The target is a MIP18 family-like domain-containing protein from Chloroflexota.

Target sequence: MQSEVEKIRTALREVIDFEIGLDVVALGLIRNVEVTDDAVTITMILTSPMCPMASFMVQQVQEQASGTTDKSINVVLGREMWKPDMMEQEARDALGI

Starting minibinder sequence: SEATERLVRDFFDQALRLMRRGASADEVDRLMVSHFRTFHASPDAREIVRVNRRYFREHFEEFGRAMSEYMASLERAARAARQ

Predicted starting complex, target first:
Amino acid sequence: MQSEVEKIRTALREVIDFEIGLDVVALGLIRNVEVTDDAVTITMILTSPMCPMASFMVQQVQEQASGTTDKSINVVLGREMWKPDMMEQEARDALGI
Amino acid sequence: SEATERLVRDFFDQALRLMRRGASADEVDRLMVSHFRTFHASPDAREIVRVNRRYFREHFEEFGRAMSEYMASLERAARAARQ
Repeated sequence: MQSEVEKIRTALREVIDFEIGLDVVALGLIRNVEVTDDAVTITMILTSPMCPMASFMVQQVQEQASGTTDKSINVVLGREMWKPDMMEQEARDALGI
Repeated sequence: SEATERLVRDFFDQALRLMRRGASADEVDRLMVSHFRTFHASPDAREIVRVNRRYFREHFEEFGRAMSEYMASLERAARAARQ
């Protein structure tokens, strides 16, 4: 049975990083998904600090997550610097890294 | 390959066109998902990503400006809808 966190992460695979062309979950950009009785808080990071891309990606994460639940969705930007080793192994294999 | 170069170029041209005319966020997202979803299962995935990153870097300023103006247009539309 898929957990609420896993349902949310699956929905977030619809959000694509425009520069790399892989989904935000495969890239390891979704650092934490915290679910309470009335809210979901998603901590995400970016592969680069481009402001226009950041706003669009945050918007898409919020929209996709809100489609899974009636709970409030809070998307916050984390402070971790993205590194390629945060990617899922299949994504790294596909890119040859 | 020439086919991969054309694929990526056509995607970027379409994305710029949509953003410049103020297309909805959903329409832009659909284009991006369509472009990238098909190659996740493809043996060409490495080549497509490599060409996509190169093209993005070569057009970084143009794309950044278009995206910035596009995001401003979405904010204006959202504000107008709240009135």

All structures and binding effects described here are computed, and only experiments could confirm them.

## Candidate 1

Binder aspartate 29, which rests against target Gln60 from helix 2, is mutated to glutamine. The modelled interface improves, and this candidate becomes the incumbent. Gln29 keeps that contact and hydrogen-bonds to the backbone of target Glu14, probably because its amide reaches further and can donate a hydrogen bond.

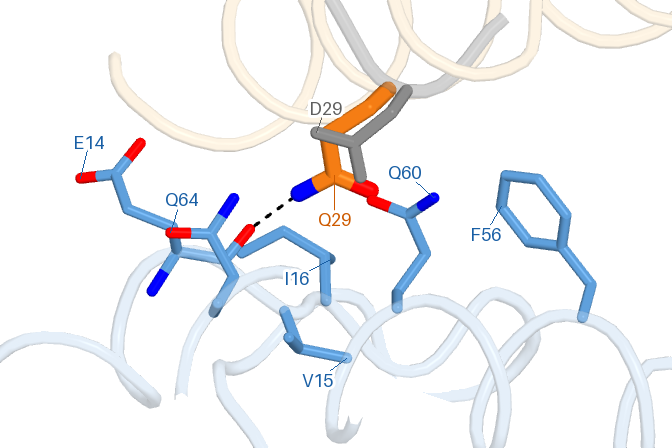
Aspartate 29 (gray) to glutamine (orange), with target residues in blue, including Glu14 and Gln60. Dashes in these pictures mark polar contacts in a single prediction; a bond that most other predictions lack is treated as absent in the text.

## Candidate 2

Valine 28, a helix 2 residue touching target Phe56, becomes tryptophan. Predicted affinity is far lower, and the incumbent stays. No reliable binding mode emerges, possibly because the indole is too large for this space.

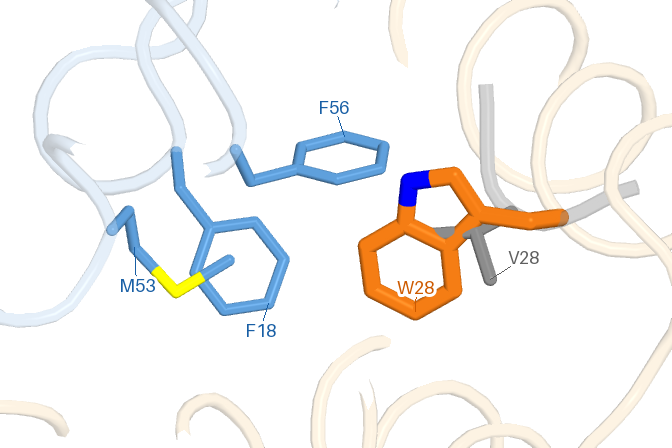
Valine 28 to tryptophan, overlaid on the incumbent's pose, with target Phe18, Met53 and Phe56.

## Candidate 3

In helix 3, asparagine 52 hydrogen-bonds to the backbone of target Phe18 and Glu19, and is changed to glutamine. The candidate comes out behind in the prediction and is dropped. Of those bonds, only the one to Phe18 survives, suggesting that the shorter amide better matches this loop.

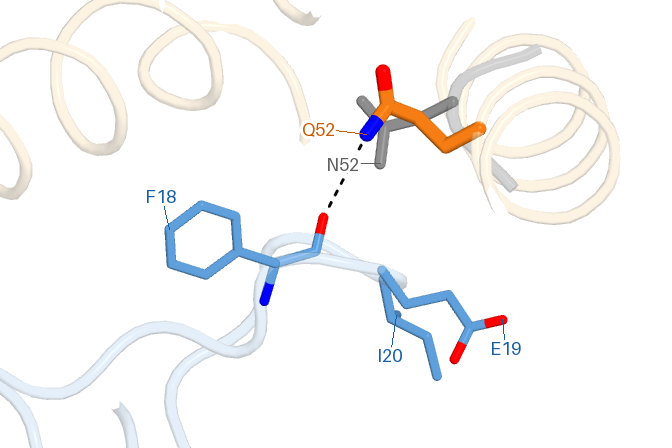
Asparagine 52 to glutamine, with target Phe18, Glu19 and Ile20.

## Candidate 4

The mutation is alanine 45 to lysine, at a helix 3 position that grazes target Ala94. The modelled interface deteriorates sharply, so alanine stays. The binder cannot be placed with confidence; a long, charged side chain may not fit here.

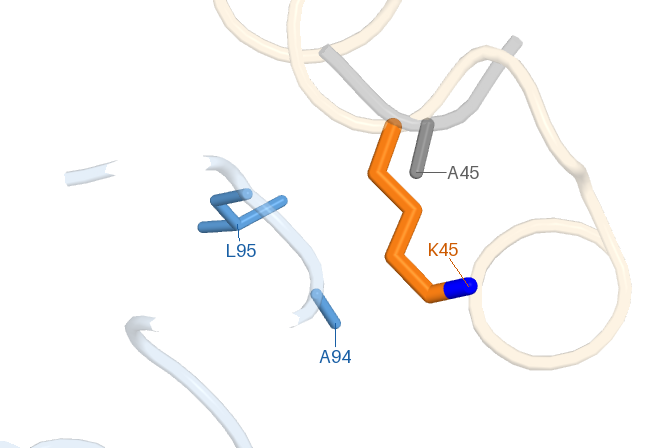
Alanine 45 to lysine, overlaid on the incumbent's pose, with target Ala94 and Leu95.

## Candidate 5

Phenylalanine 63 in helix 3, which has no consistent target contact in the incumbent, becomes leucine. Predicted affinity is higher, and the mutation is kept. Leu63 only brushes target Pro52, while binder Met71 gains contact with target Gln59. The smaller side chain may help the helix settle against the target.

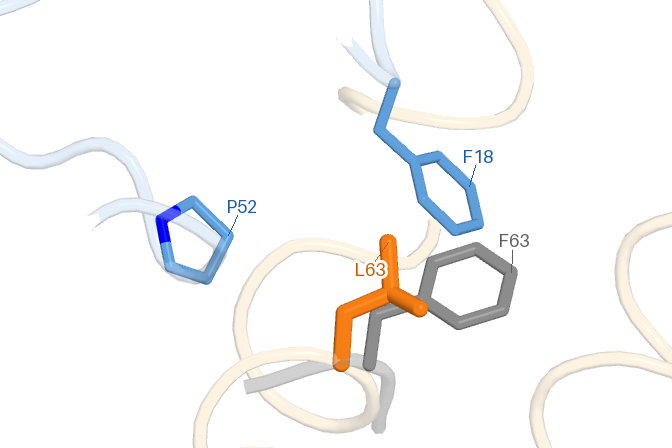
Phenylalanine 63 to leucine, with target Phe18 and Pro52.

## Candidate 6

Alanine 45, now in light contact with target Leu95, is mutated to tryptophan. The modelled interaction gets weaker, and alanine is retained. Trp45 lies against target Leu22 and Ala94, but binder Phe36 loses target Phe18. Together with the lysine result, this suggests that bulk here disturbs the wider fit.

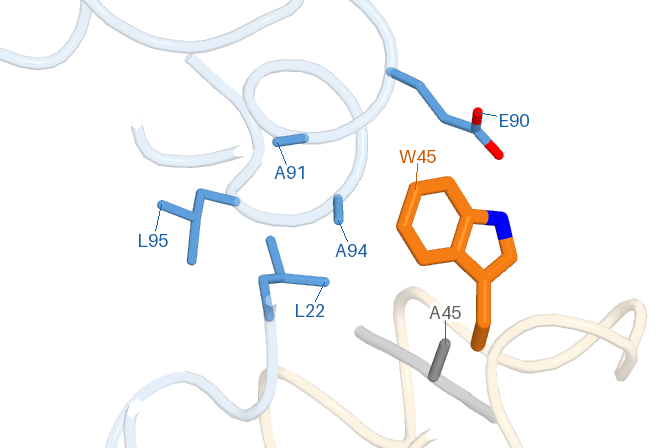
Alanine 45 to tryptophan, with target residues including Leu22, Ala94 and Leu95.

## Candidate 7

Phenylalanine 36 in helix 2, which contacts target Ile16, Phe18 and Gly21, is changed to alanine. This candidate comes out ahead in the prediction and replaces the incumbent. Ala36 touches only Ile16, but binder Phe39 now meets target Gly21 and Leu22, and binder Gln29 adds a hydrogen bond to target Glu14. Removing the ring may let the helix reseat, outweighing the loss of polar links from binder Arg37 and His40.

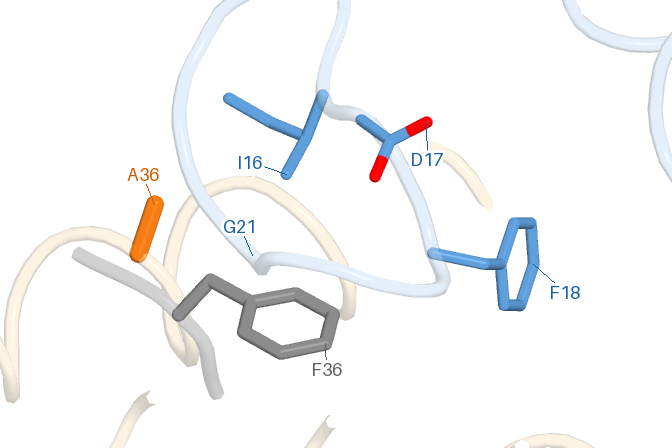
Phenylalanine 36 to alanine, with target Ile16, Asp17, Phe18 and Gly21.

## Candidate 8

Three mutations come together: alanine 36 to leucine and, in helix 3, arginine 46 to isoleucine and phenylalanine 60 to tyrosine. The old residues touch target Ile16, Leu95 and Pro52, respectively. Predicted affinity is lower, and none is kept. Those contacts persist and Leu36 adds target Leu22, so the contacts do not explain the result. Renewed bulk at position 36 could contribute, but its effect is not isolated.

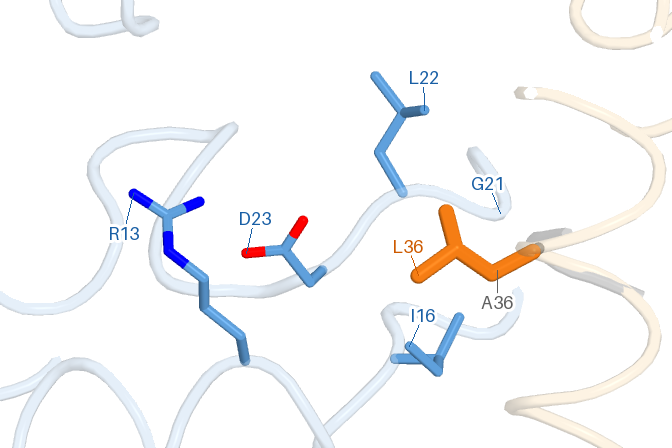
Alanine 36 to leucine, with target residues including Ile16, Gly21 and Leu22.

## Candidate 9

Glycine 64 in helix 3, which skims target Pro52 and Met53, becomes serine. The modelled interaction is essentially unchanged, and the incumbent stands. Ser64 sits against Pro52 while binder Leu63 loses Met53, changes that may cancel.

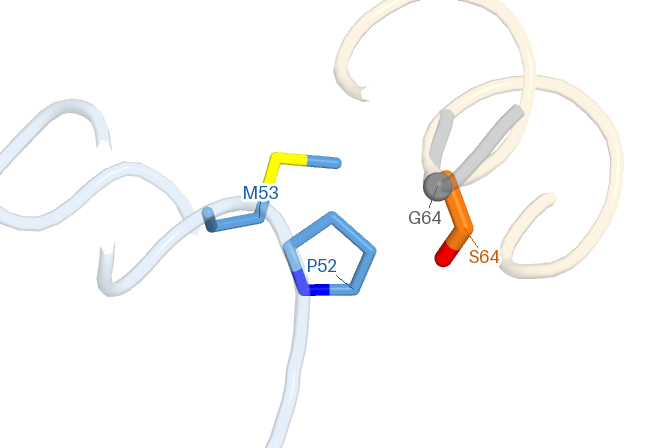
Glycine 64 to serine, with target Pro52 and Met53.

## Candidate 10

Histidine 40 in helix 2, now without a stable target partner, is mutated to arginine. The candidate is about level in the prediction, so histidine stays. Arg40 forms a salt bridge with target Asp23 but also approaches target Arg13, whose repulsion may offset the gain.

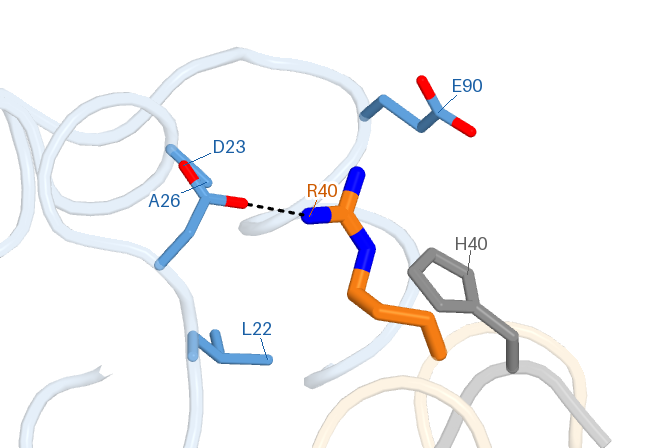
Histidine 40 to arginine, with target Leu22, Asp23, Ala26 and Glu90.

## Candidate 11

Methionine 67 in helix 3, nestled against target Phe18, Met53 and Phe56, becomes leucine. The modelled interface deteriorates, and the mutation is discarded. Leu67 exchanges Phe18 for target Pro52, suggesting that flexible, unbranched methionine reaches the aromatic ring more easily.

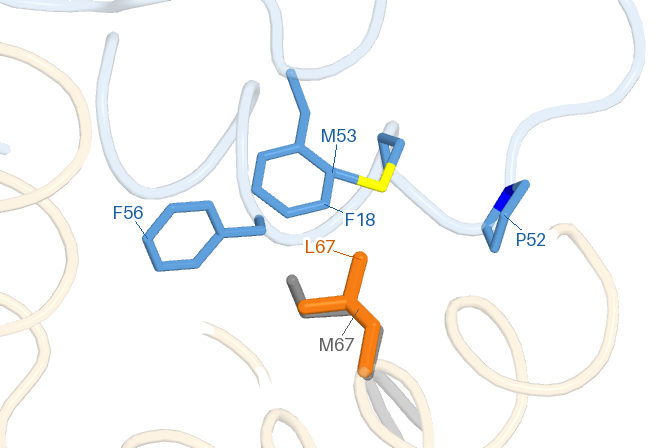
Methionine 67 to leucine, with target Phe18, Pro52, Met53 and Phe56.

## Candidate 12

This candidate combines aspartate 26 to arginine, valine 28 to leucine and glycine 64 to serine. Asp26, in helix 2, has no lasting target contact; Val28 touches target Phe56, and Gly64 grazes target Pro52 and Met53. The modelled interaction gets stronger, and all three are carried forward. Arg26 also lacks a steady partner, Leu28 retains Phe56, and Ser64 meets Pro52. Serine alone makes little difference, so the gain probably involves position 26 or 28, though the contacts cannot say which.

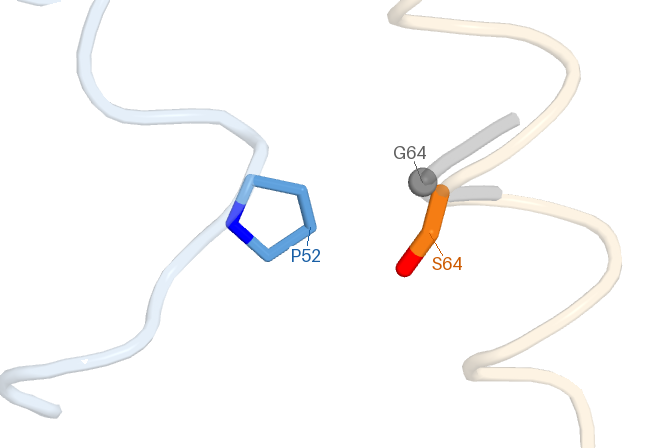
Glycine 64 to serine, with target Pro52.

## Candidate 13

Leucine 28, lying against target Phe56, is changed to histidine. Predicted affinity is lower, so leucine remains. His28 still touches Phe56, but neighbouring binder Gln29 loses target Gln60. A polar ring probably suits this hydrophobic patch less well than an aliphatic chain.

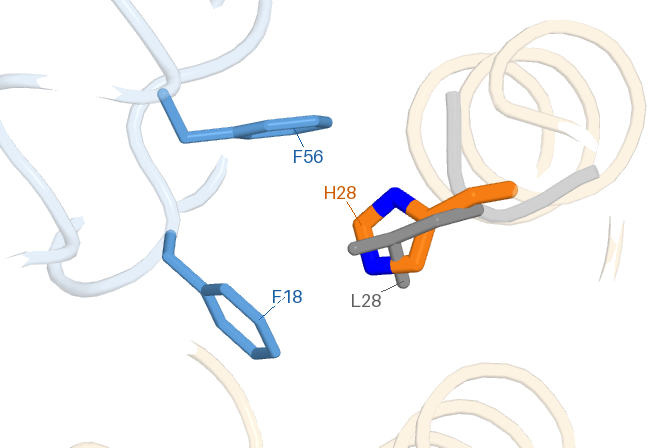
Leucine 28 to histidine, with target Phe18 and Phe56.

## Candidate 14

Leucine 63, now just touching target Phe18 and Met53, becomes tyrosine. The candidate comes out behind in the prediction and is set aside. Tyr63 keeps only a faint contact with Met53. Since phenylalanine also trails leucine, an aromatic ring may fit poorly here.

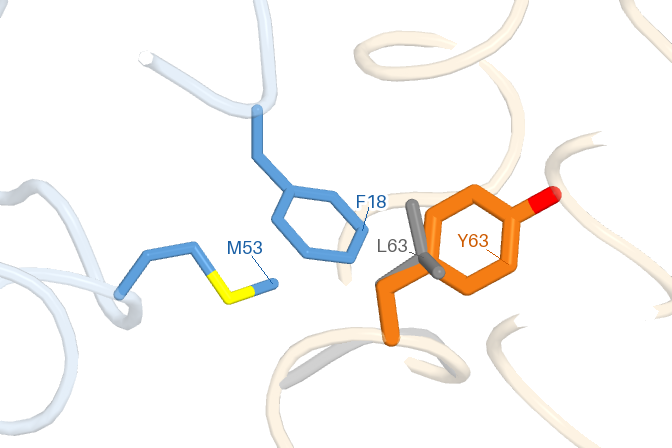
Leucine 63 to tyrosine, with target Phe18 and Met53.

## Candidate 15

Valine 33 in helix 2, in contact with target Glu14 and Ile16, is mutated to leucine. Predicted affinity is about the same, and the incumbent holds. Leu33 has the same partners, so the extra carbon appears to add little.

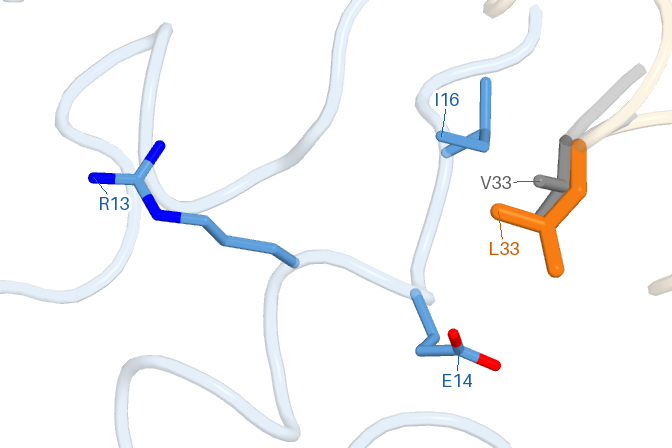
Valine 33 to leucine, with target Arg13, Glu14 and Ile16.

## Candidate 16

Phenylalanine 39 in helix 2, resting on target Gly21 and Leu22, becomes isoleucine. The modelled interface improves, and the mutation is adopted. Ile39 keeps both partners. Elsewhere, binder Leu28 gains target Phe18 as binder Phe12 loses it, binder Phe56 reaches target Pro52, and binder Arg53 forms a backbone hydrogen bond with target Glu19. The smaller side chain may allow a closer fit around the loop.

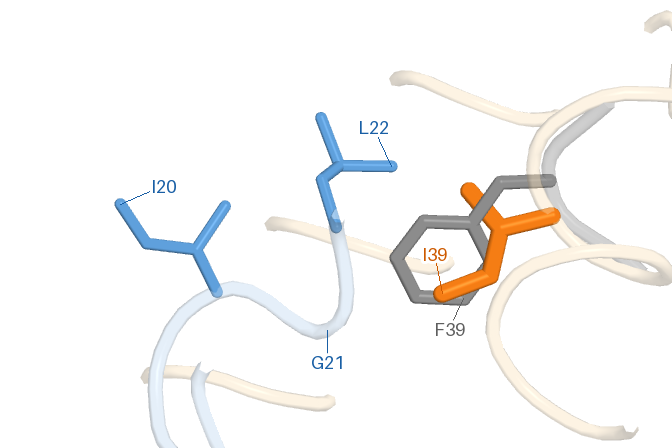
Phenylalanine 39 to isoleucine, with target Ile20, Gly21 and Leu22.

## Final design

Candidate 16 is the best overall, with a confidently modelled interface, and comes out far ahead of the starting design in the prediction. It carries Arg26, Leu28, Gln29, Ala36, Ile39, Leu63 and Ser64.

Final sequence: SEATERLVRDFFDQALRLMRRGASARELQRLMVSHARTIHASPDAREIVRVNRRYFREHFEELSRAMSEYMASLERAARAARQ

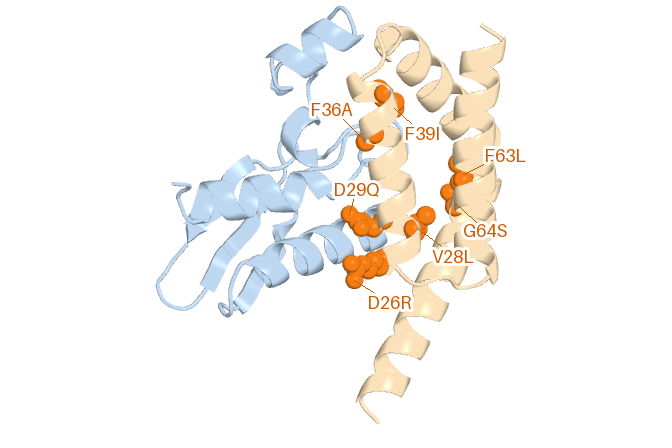
The final complex, with the target pale blue, the binder pale orange and side chains that differ from the start as orange spheres.

## What the predictions favor

The predictions favor hydrophobic cover for target Phe18, Pro52, Met53 and Phe56, supplied largely by binder Phe11, Leu28, Met32, Phe56, Phe60, Met67, Tyr70 and Met71. Methionine is preferred to leucine at position 67, and a moderate aliphatic side chain suits 28.

Polar contacts complete the modelled interface. Binder Gln29 and Arg37 engage target Glu14, binder Arg53 and Arg57 pair with target Glu19, and the short amide of binder Asn52 holds the backbone of target Phe18 and Glu19.

Elsewhere on the binder, smaller side chains often fare better: alanine at 36 and 45, isoleucine at 39 and leucine at 63. The predictions argue against aromatic rings at 28, 36, 39 and 63, large residues at 45, and a longer amide at 52.